# Fitting a nanobody to a helix-turn-helix protein

How can a binder cover greasy side chains while also satisfying the charged groups and exposed backbone beside them? That is the problem posed by this site on a helix-turn-helix protein from Bacillales, where leucine, isoleucine and valine lie among acidic and basic residues.

Target sequence: MELVKRNWLAELRNDIGLTQEAVAKMAKIERSTYTKAENGYPVRVKTAKSIASVLGVNWTLFFDNNCDLKGQRDVVNHN

Starting nanobody: QVQLVESGGGLVQAGGSLRLSCAASGNISSIRLVGWYRQTPGSQRELVATITIISNSNAGNTNYVDSVKGRFTISGDNAKNTVYLQMSSLKPEDTAVYYCNLINYYGGYARYDSYWGQGTQVTVSS

Folding the sequences together gives this model.
């Protein structure tokens, strides 16, 4: 059985500055449910919509086998 | 290249109200997530509220942490690229530096970037 982790989800959450627990609480789901979503387990549509609402993304990304959302961590600084 | 400036903080009595503003300037995308966070000394920042903004839509999804639900309202003014946090029924426990975060989404969610403001102090006296 091969799971493909949703690395895009974990990276986005970290770049926003949220813990797994914070996202889960905001989405009204168990932390373990959220952790499984990051680890590539199947998610219910209701769960995908709840998480997507917190993160401001389209919930269909959870079902896109080719999702490649990438963060640009080097924001321009005015040093 | 986005700059965020928080304002509206200050000293207020318990039970009072404040409205925080997060004004964004620079390269603002049509799809973005704006969040308010707060932090006390010695603690990690905690999420307070989020709003998802799509420039060609009047509807934005909002989310709140349970401790502020019913007391705080997050909203946006797309014409001003500004997001507000209306805080009512304030408690001493709400005392913190409040920060806004903006995530720009590009290319149908292919890419994003993240920006933070410098924060505004909210102090609620008993």
């Amino acid at each position: 059985m091969e799971l493909v982790k949703r690395n895009w989800l974990a990276e986005l959450r970290n770049d926003i500055g949220l813990t797994q627990e914070a996202v889960a609480k905001m989405a009204k789901i168990e932390r373990s449910t959220y952790t499984k979503a990051e680890n590539g387990y199947p998610v219910r549509v209701k769960t995908a919509k709840s998480i997507a609402s917190v993160l401001g993304v389209n919930w269909t990304l959870f079902f896109d086998n080719n999702c490649d959302l990438k963060g640009q961590r080097d924001v321009v600084n005015h040093n | 290249q986005v700059q965020l400036v928080e304002s509206g903080g200050g000293l207020v009595q318990a039970g009072g109200s404040l409205r925080l503003s997060c004004a964004a300037s620079g390269n603002i995308s049509s799809i973005r997530l704006v969040g308010w966070y707060r932090q006390t000394p010695g603690s990690q920042r905690e999420l307070v509220a989020t709003i998802t903004i799509i420039s060609n839509s009047n509807a934005g999804n909002t989310n709140y942490v349970d401790s502020v639900k019913g007391r705080f309202t997050i909203s946006g003014d797309n014409a001003k690229n500004t997001v507000y946090l209306q805080m009512s029924s304030l408690k001493p426990e709400d005392t913190a530096v409040y920060y806004c975060n903006l995530i720009n989404y590009y290319g149908g969610y292919a890419r994003y970037d993240s920006y933070w403001g410098q924060g505004t102090q909210v102090t609620v006296s008993s």

Numbering runs sequentially along each chain, without an antibody numbering scheme. All structures and outcomes here are computed, and none has been confirmed by experiment. Each mutant is made from and compared with the baseline, the best design so far. Mutations always refer to the binder.

## 1. Tyr109→Gly

Problem: What is the predicted effect of Tyr109→Gly on binding?

Solution: Decline, and a large one. Tyr109, in the CDR3 loop, rests against target Val57, Asn58 and Leu61. With glycine, the model cannot place the binder reliably. In this version of the loop, the ring seems to be an anchor whose loss nothing offsets. The starting design remains the baseline.

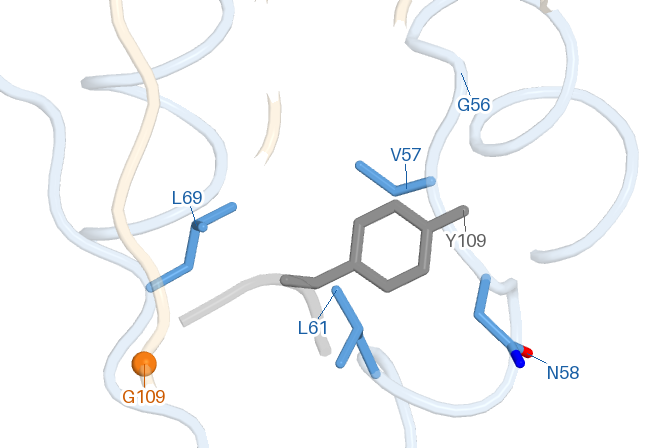
Tyr109→Gly laid onto the earlier pose near target Val57, Asn58 and Leu61, with the old side chain gray, the new one orange and target residues blue. In every panel, a dashed line is a polar contact in that particular model; only those that persist from model to model count as bonds in the text.

## 2. Leu33→Phe

Problem: Is Leu33→Phe predicted to make the binder stick better?

Solution: No, predicted binding stays roughly level. In CDR1, leucine contacts target Leu55 and Gly56, while phenylalanine contacts Ile16 and Leu55. Elsewhere, a hydrogen bond to the target's Ser53 backbone passes from binder Asn63 to Asn61. These exchanges may simply cancel, and leucine stays.

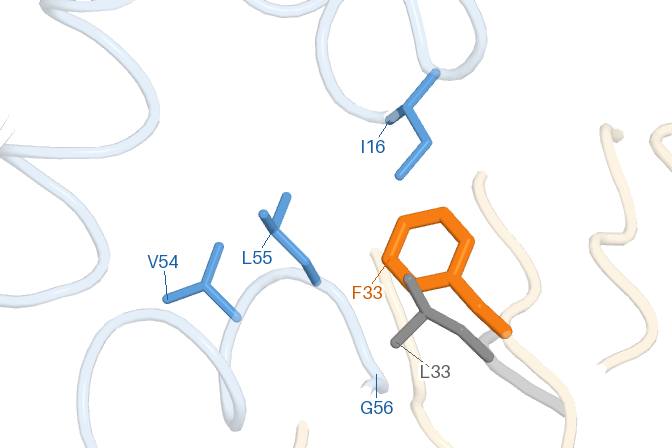
Leu33→Phe beside target Ile16, Leu55 and Gly56.

## 3. Leu33→Gly/Tyr105→Leu/Tyr112→Trp

Problem: Is the binder expected to become less sticky with Leu33→Gly/Tyr105→Leu/Tyr112→Trp?

Solution: Yes, far less sticky in the prediction, with no dependable pose. Besides Leu33's packing, two CDR3 tyrosines are replaced. Tyr105 covers target Leu12, Gly56 and Val57 and hydrogen-bonds to the Leu55 backbone. Tyr112 lies on target Leu12 and Asp15, bonding to Asp15 and nearby backbone. Blame cannot be divided among the three mutations, and all are dropped.

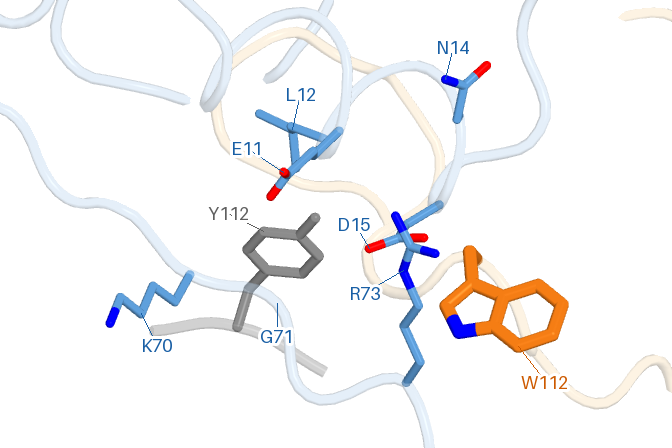
Tyr112→Trp laid onto the earlier pose near target Glu11, Leu12 and Asp15.

## 4. Asn101→Arg

Problem: How would you sum up the modelled effect of Asn101→Arg?

Solution: Improvement. Asparagine, at the base of CDR3, only grazes target Ile16. The longer, positive arginine forms a salt bridge with target Asp15 and a hydrogen bond to its backbone. That pairing plausibly helps here, but the binder also shifts, gaining contacts at target Ser53 and losing some at Leu18, Met26 and Gly56. This mutant becomes the baseline.

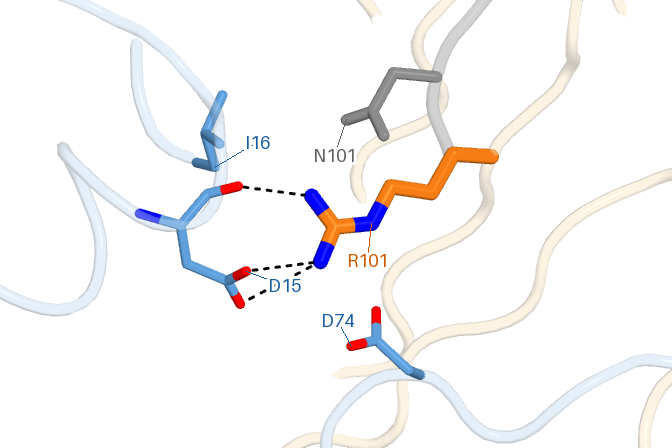
Asn101→Arg with target Asp15, Ile16 and Asp74.

## 5. Ile103→Phe

Problem: Does Ile103→Phe strengthen predicted binding?

Solution: Yes, predicted binding improves. Isoleucine at this CDR3 position packs only against target Ile16, whereas phenylalanine spans Leu12, Asp15 and Ile16. The broad ring probably covers more of this helix's nonpolar surface. Phe103 joins Arg101 in the baseline.

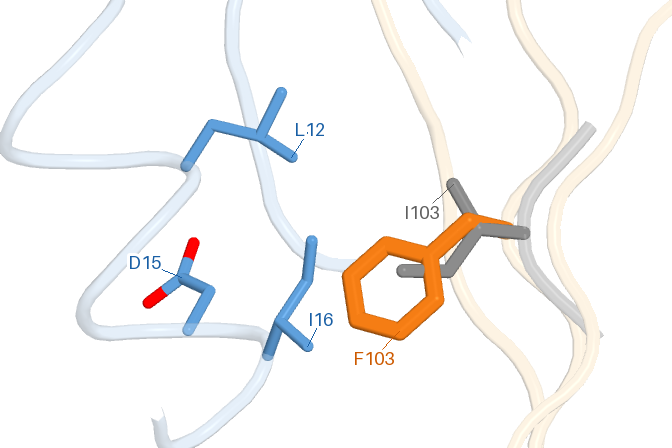
Ile103→Phe against target Leu12, Asp15 and Ile16.

## 6. Phe103→Tyr

Problem: Does Phe103→Tyr loosen the modelled grip?

Solution: Yes, the binder is predicted to be less sticky. Tyrosine keeps the same packing partners and adds hydrogen bonds to target Asp15 and the backbone of Asp15 and Ile16. Those bonds may not repay the cost of stripping water from the hydroxyl. Binder Lys69 also approaches target Lys25, a like charge. Phenylalanine is retained.

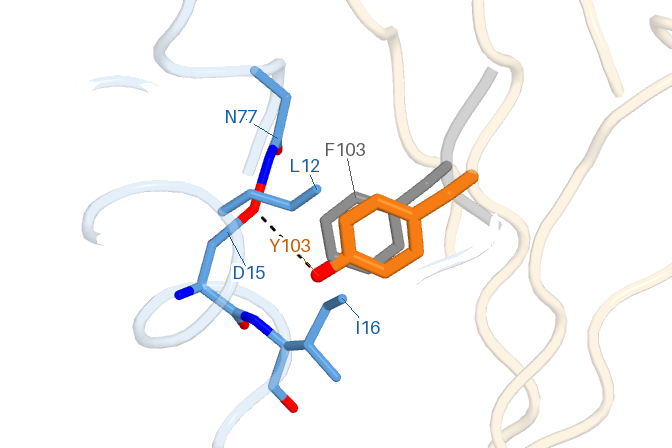
Phe103→Tyr against target Leu12, Asp15 and Ile16.

## 7. Ala110→Pro

Problem: What is the computed consequence of Ala110→Pro for binding?

Solution: Essentially none. This CDR3 alanine brushes target Leu61, Cys67 and Gln72. Proline settles against Trp8 and Leu61, and the pose shifts. Its ring suits such nonpolar neighbours, but the new packing brings no clear gain, so the baseline stands.

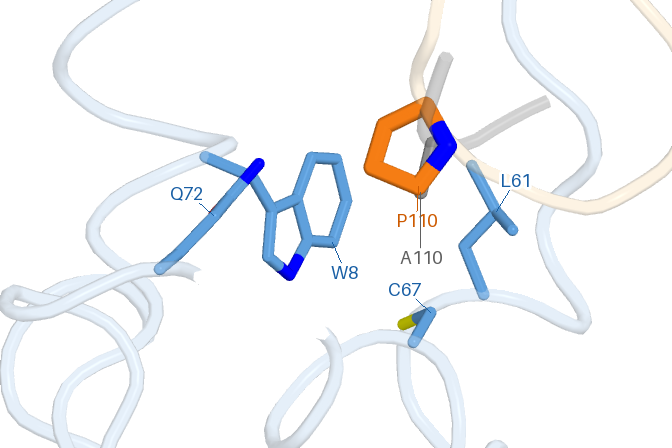
Ala110→Pro near target Trp8, Leu61, Cys67 and Gln72.

## 8. Gly108→Tyr

Problem: Should Gly108→Tyr make the binder hold on better, according to the model?

Solution: No, predicted binding stays about where it is. Glycine in CDR3 skims target Leu61, and the much larger tyrosine merely skims Leu61 and Asp64. The ring apparently finds little to bury itself against. Glycine stays.

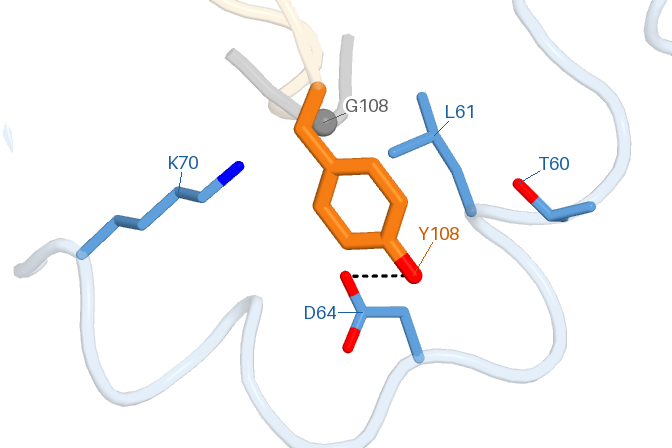
Gly108→Tyr near target Leu61 and Asp64.

## 9. Arg101→Phe/Tyr109→Leu/Ser114→Asn

Problem: Is Arg101→Phe/Tyr109→Leu/Ser114→Asn predicted to make the binder less sticky?

Solution: Yes, predicted binding falls sharply, and the placement becomes uncertain. In this baseline, Arg101 bonds to the target's Asp15 backbone and pairs with Asp74. Ser114 also bonds to target Asp74, and Tyr109 packs against Asn58 and Leu61. Disturbing both the polar contacts and the packing of CDR3 may be too much, though no single culprit can be named. The mutant is discarded.

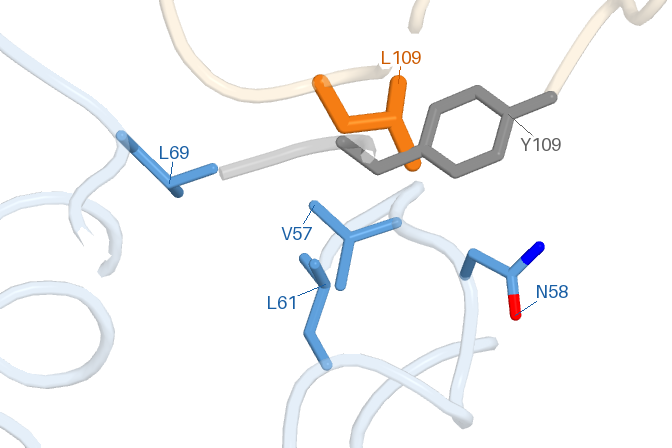
Tyr109→Leu near target Val57, Asn58 and Leu61.

## 10. Arg111→Gly

Problem: Briefly, what does Arg111→Gly do to predicted binding?

Solution: Very little. This CDR3 arginine leans on target Gly71 without forming a salt bridge, and glycine just brushes Leu69. The contact appears to be incidental, and the baseline is unchanged.

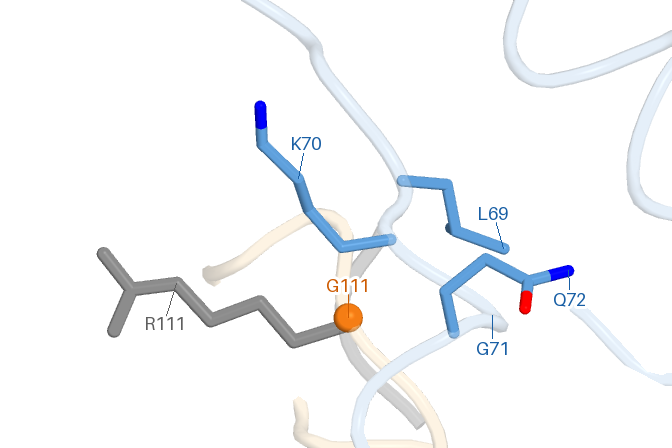
Arg111→Gly near target Leu69 and Gly71.

## 11. Thr50→Val/Arg101→Asn/Ser114→Gln

Problem: Is Thr50→Val/Arg101→Asn/Ser114→Gln expected to improve binding?

Solution: No, it makes predicted binding much worse. Neither residue at position 50, in CDR2, touches the target consistently. Asn101 loses arginine's bonds to target Asp15 and Asp74, while Gln114 gives up serine's bond to Asp74 and only grazes Asp15. Losing these polar links together may matter, but the mutations are not separated here. None is kept.

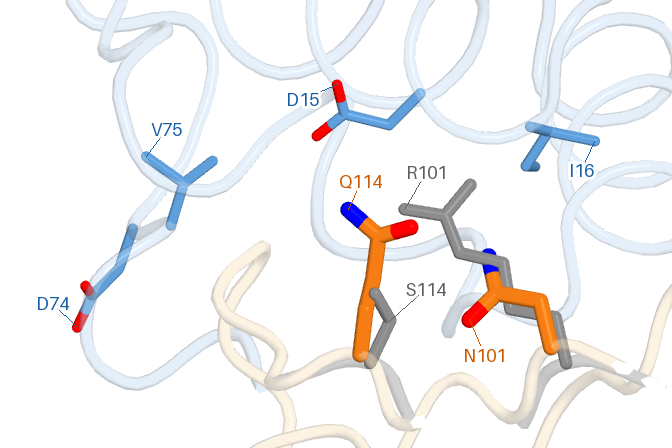
Ser114→Gln and Arg101→Asn near target Asp15, Ile16 and Asp74.

## 12. Thr52→Val/Tyr109→Gly/Ala110→Pro

Problem: Does the model make the binder less sticky with Thr52→Val/Tyr109→Gly/Ala110→Pro?

Solution: No, it is predicted to become stickier. Val52, in CDR2, sits on target Gly56 as threonine does. Gly109 gives up the tyrosine's packing, Pro110 meets target Trp8 and Leu61, and binder Gly108 gains a backbone-to-backbone hydrogen bond with target Asn58.

Alone, Tyr109→Gly is very damaging in the starting design, and Ala110→Pro is neutral in mutant 7. A flexible glycine beside a rigid proline may let the loop lie differently, although Val52 and the earlier mutations could also contribute. All three enter the baseline.

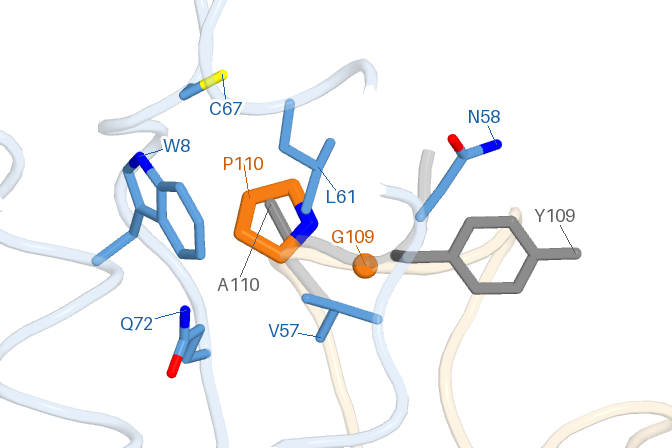
Ala110→Pro and Tyr109→Gly near target Trp8, Asn58 and Leu61.

## 13. Arg101→Asn

Problem: What change in binding is predicted for Arg101→Asn?

Solution: Negligible. Arginine's salt bridge and backbone bond to target Asp15 vanish, and asparagine makes no lasting contact. The like-charge approach of binder Lys69 to target Lys25 also disappears, perhaps compensating. Arginine's value evidently depends on the rest of the interface. It stays in the baseline.

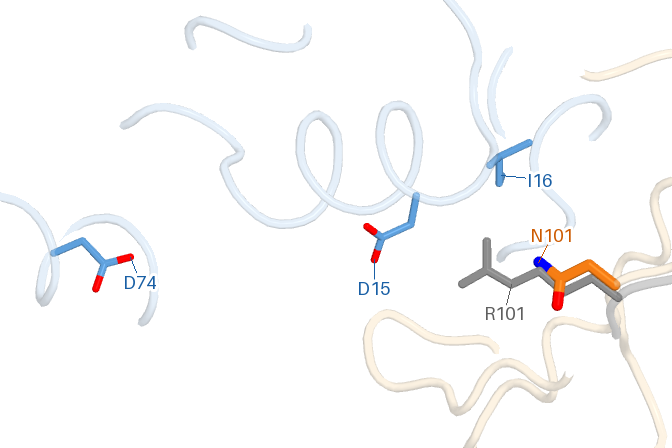
Arg101→Asn with target Asp15, Ile16 and Asp74.

## 14. Ser114→Ala

Problem: Does Ser114→Ala make the modelled complex tighter?

Solution: No, predicted binding is about the same. Ser114 has no stable partner in this baseline, and alanine only brushes the target's tail, from Asn77 to Asn79. The hydroxyl seems dispensable here, but removing it gains nothing, so serine stays.

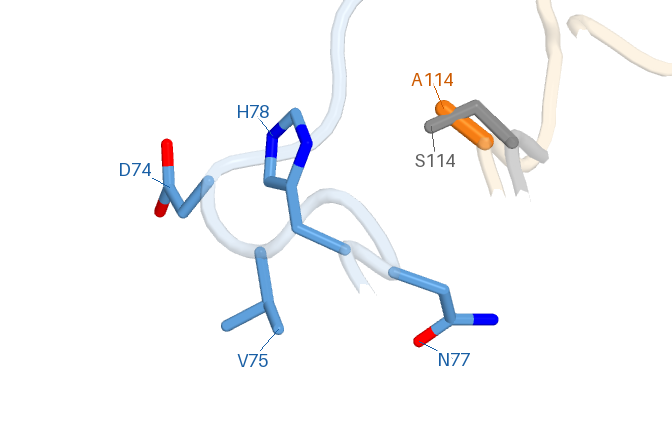
Ser114→Ala near target Asp74, Asn77 and His78.

## 15. Tyr115→Glu

Problem: Is Tyr115→Glu expected to weaken the binder's hold?

Solution: No, the predicted hold is roughly equal. Neither residue, at the end of CDR3, keeps contact with the target, which probably explains why trading a ring for a charge matters so little. The baseline stands.

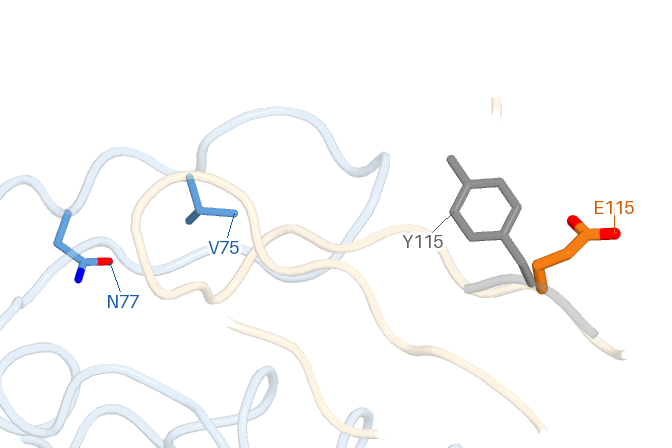
Tyr115→Glu with target Val75 and Asn77.

## 16. Arg101→Pro/Pro110→Leu/Asp113→Asn

Problem: How would you describe the computed effect of Arg101→Pro/Pro110→Leu/Asp113→Asn?

Solution: A steep decline, with no trustworthy pose. The mutant replaces Arg101, which bonds to target Asp15, and Pro110, which packs against target Trp8 and Leu61. Asp113 has no regular target partner. Adding one proline and removing another could reshape CDR3, but the individual effects are unknown. All three are dropped.

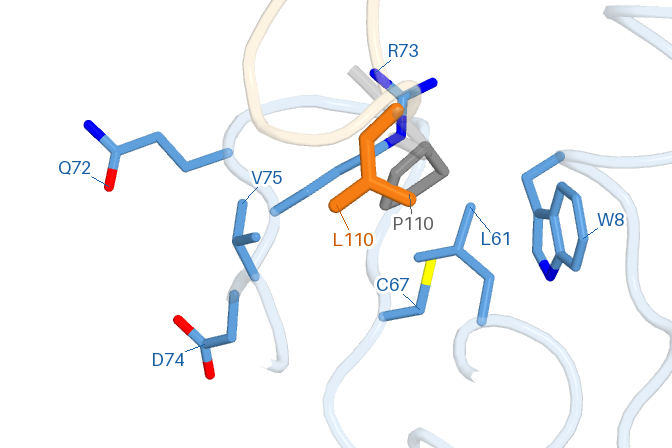
Pro110→Leu near target Trp8, Leu61 and Cys67.

## 17. Ser114→Asn

Problem: Is the binder predicted to stick better with Ser114→Asn?

Solution: No, predicted binding hardly moves. Neither side chain engages the target steadily. Binder Arg101 loses its salt bridge with target Asp15, again suggesting that this baseline can manage without it. Serine is retained.

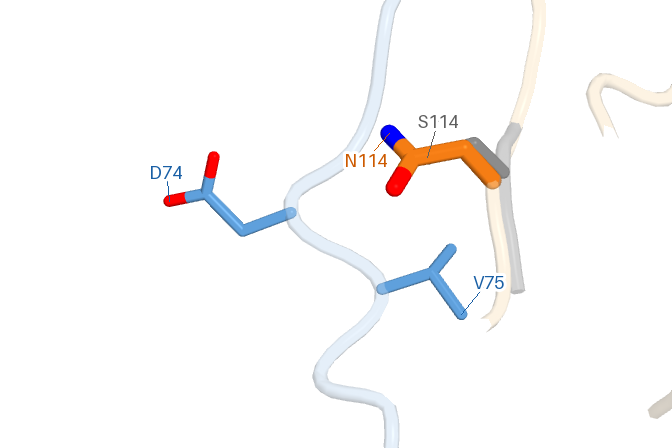
Ser114→Asn near target Asp74 and Val75.

## 18. Tyr112→Glu

Problem: Does Tyr112→Glu reduce predicted stickiness?

Solution: Yes, predicted binding is far weaker. Tyrosine lies on target Leu12 and Asp15 and hydrogen-bonds to Asp15. Glutamate holds no consistent contact, and the binder shifts. Losing the ring and bringing a negative charge toward an aspartate probably both hurt. Tyrosine stays.

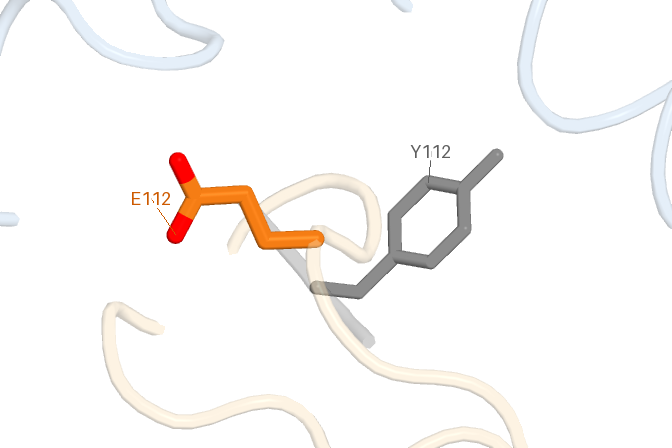
Tyr112→Glu, with the old binder laid onto the new pose.

## 19. Pro110→Phe

Problem: What, in short, is the expected effect of Pro110→Phe on binding?

Solution: Little or none. Proline contacts target Trp8 and Leu61, while phenylalanine contacts Leu61, Asn66 and Cys67. Binder Tyr105 also gains packing against target Leu55. One nonpolar arrangement seems to substitute for another, and proline stays.

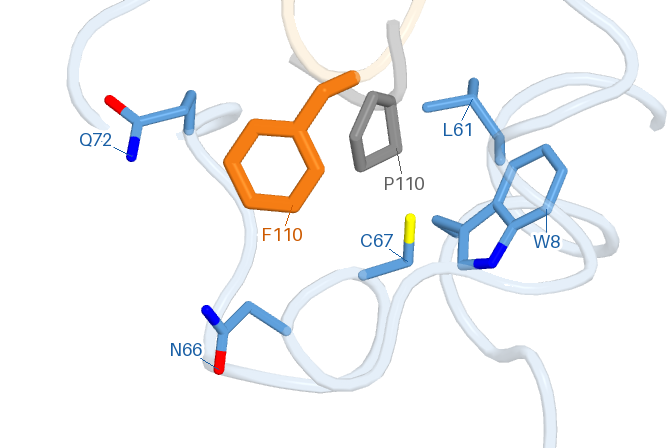
Pro110→Phe near target Trp8, Leu61, Asn66 and Cys67.

## What this target wants

The best design is mutant 12, carrying Thr52→Val/Asn101→Arg/Ile103→Phe/Tyr109→Gly/Ala110→Pro. Its interface is modelled with confidence, and its predicted binding is far better than the starting nanobody's.

Final sequence: QVQLVESGGGLVQAGGSLRLSCAASGNISSIRLVGWYRQTPGSQRELVATIVIISNSNAGNTNYVDSVKGRFTISGDNAKNTVYLQMSSLKPEDTAVYYCRLFNYYGGGPRYDSYWGQGTQVTVSS

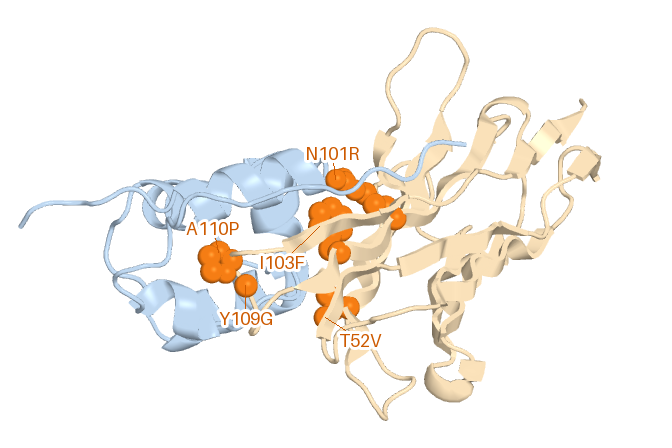
The whole final complex, with the target pale blue, the binder pale orange and side chains that differ from the start as orange spheres.

The predictions favor aromatic cover for the target helix bearing Leu12, Asp15 and Ile16: phenylalanine at binder position 103 and tyrosine at 112, whose hydroxyl pairs with Asp15. Binder Tyr105 links target Leu12 to the Leu55–Val57 stretch, though it is never tested alone. Arginine at 101 helps when introduced but becomes dispensable in the final setting.

Near target Trp8, Asn58 and Leu61, the predictions favor either binder Tyr109 or the combination containing Gly109 and Pro110, where Gly108 bonds to the target backbone. Phenylalanine serves about as well as proline at 110. Binder Leu33, Val52 and several framework residues complete the contact surface, while single mutations at 108, 111, 114 and 115 change little.

The predictions argue against a hydroxyl on the ring at 103, an acid at 112, and removing the ring at 109 from an otherwise unchanged loop. They also urge caution over replacing several contact residues at once, and over assuming that a mutation acts alike in every baseline.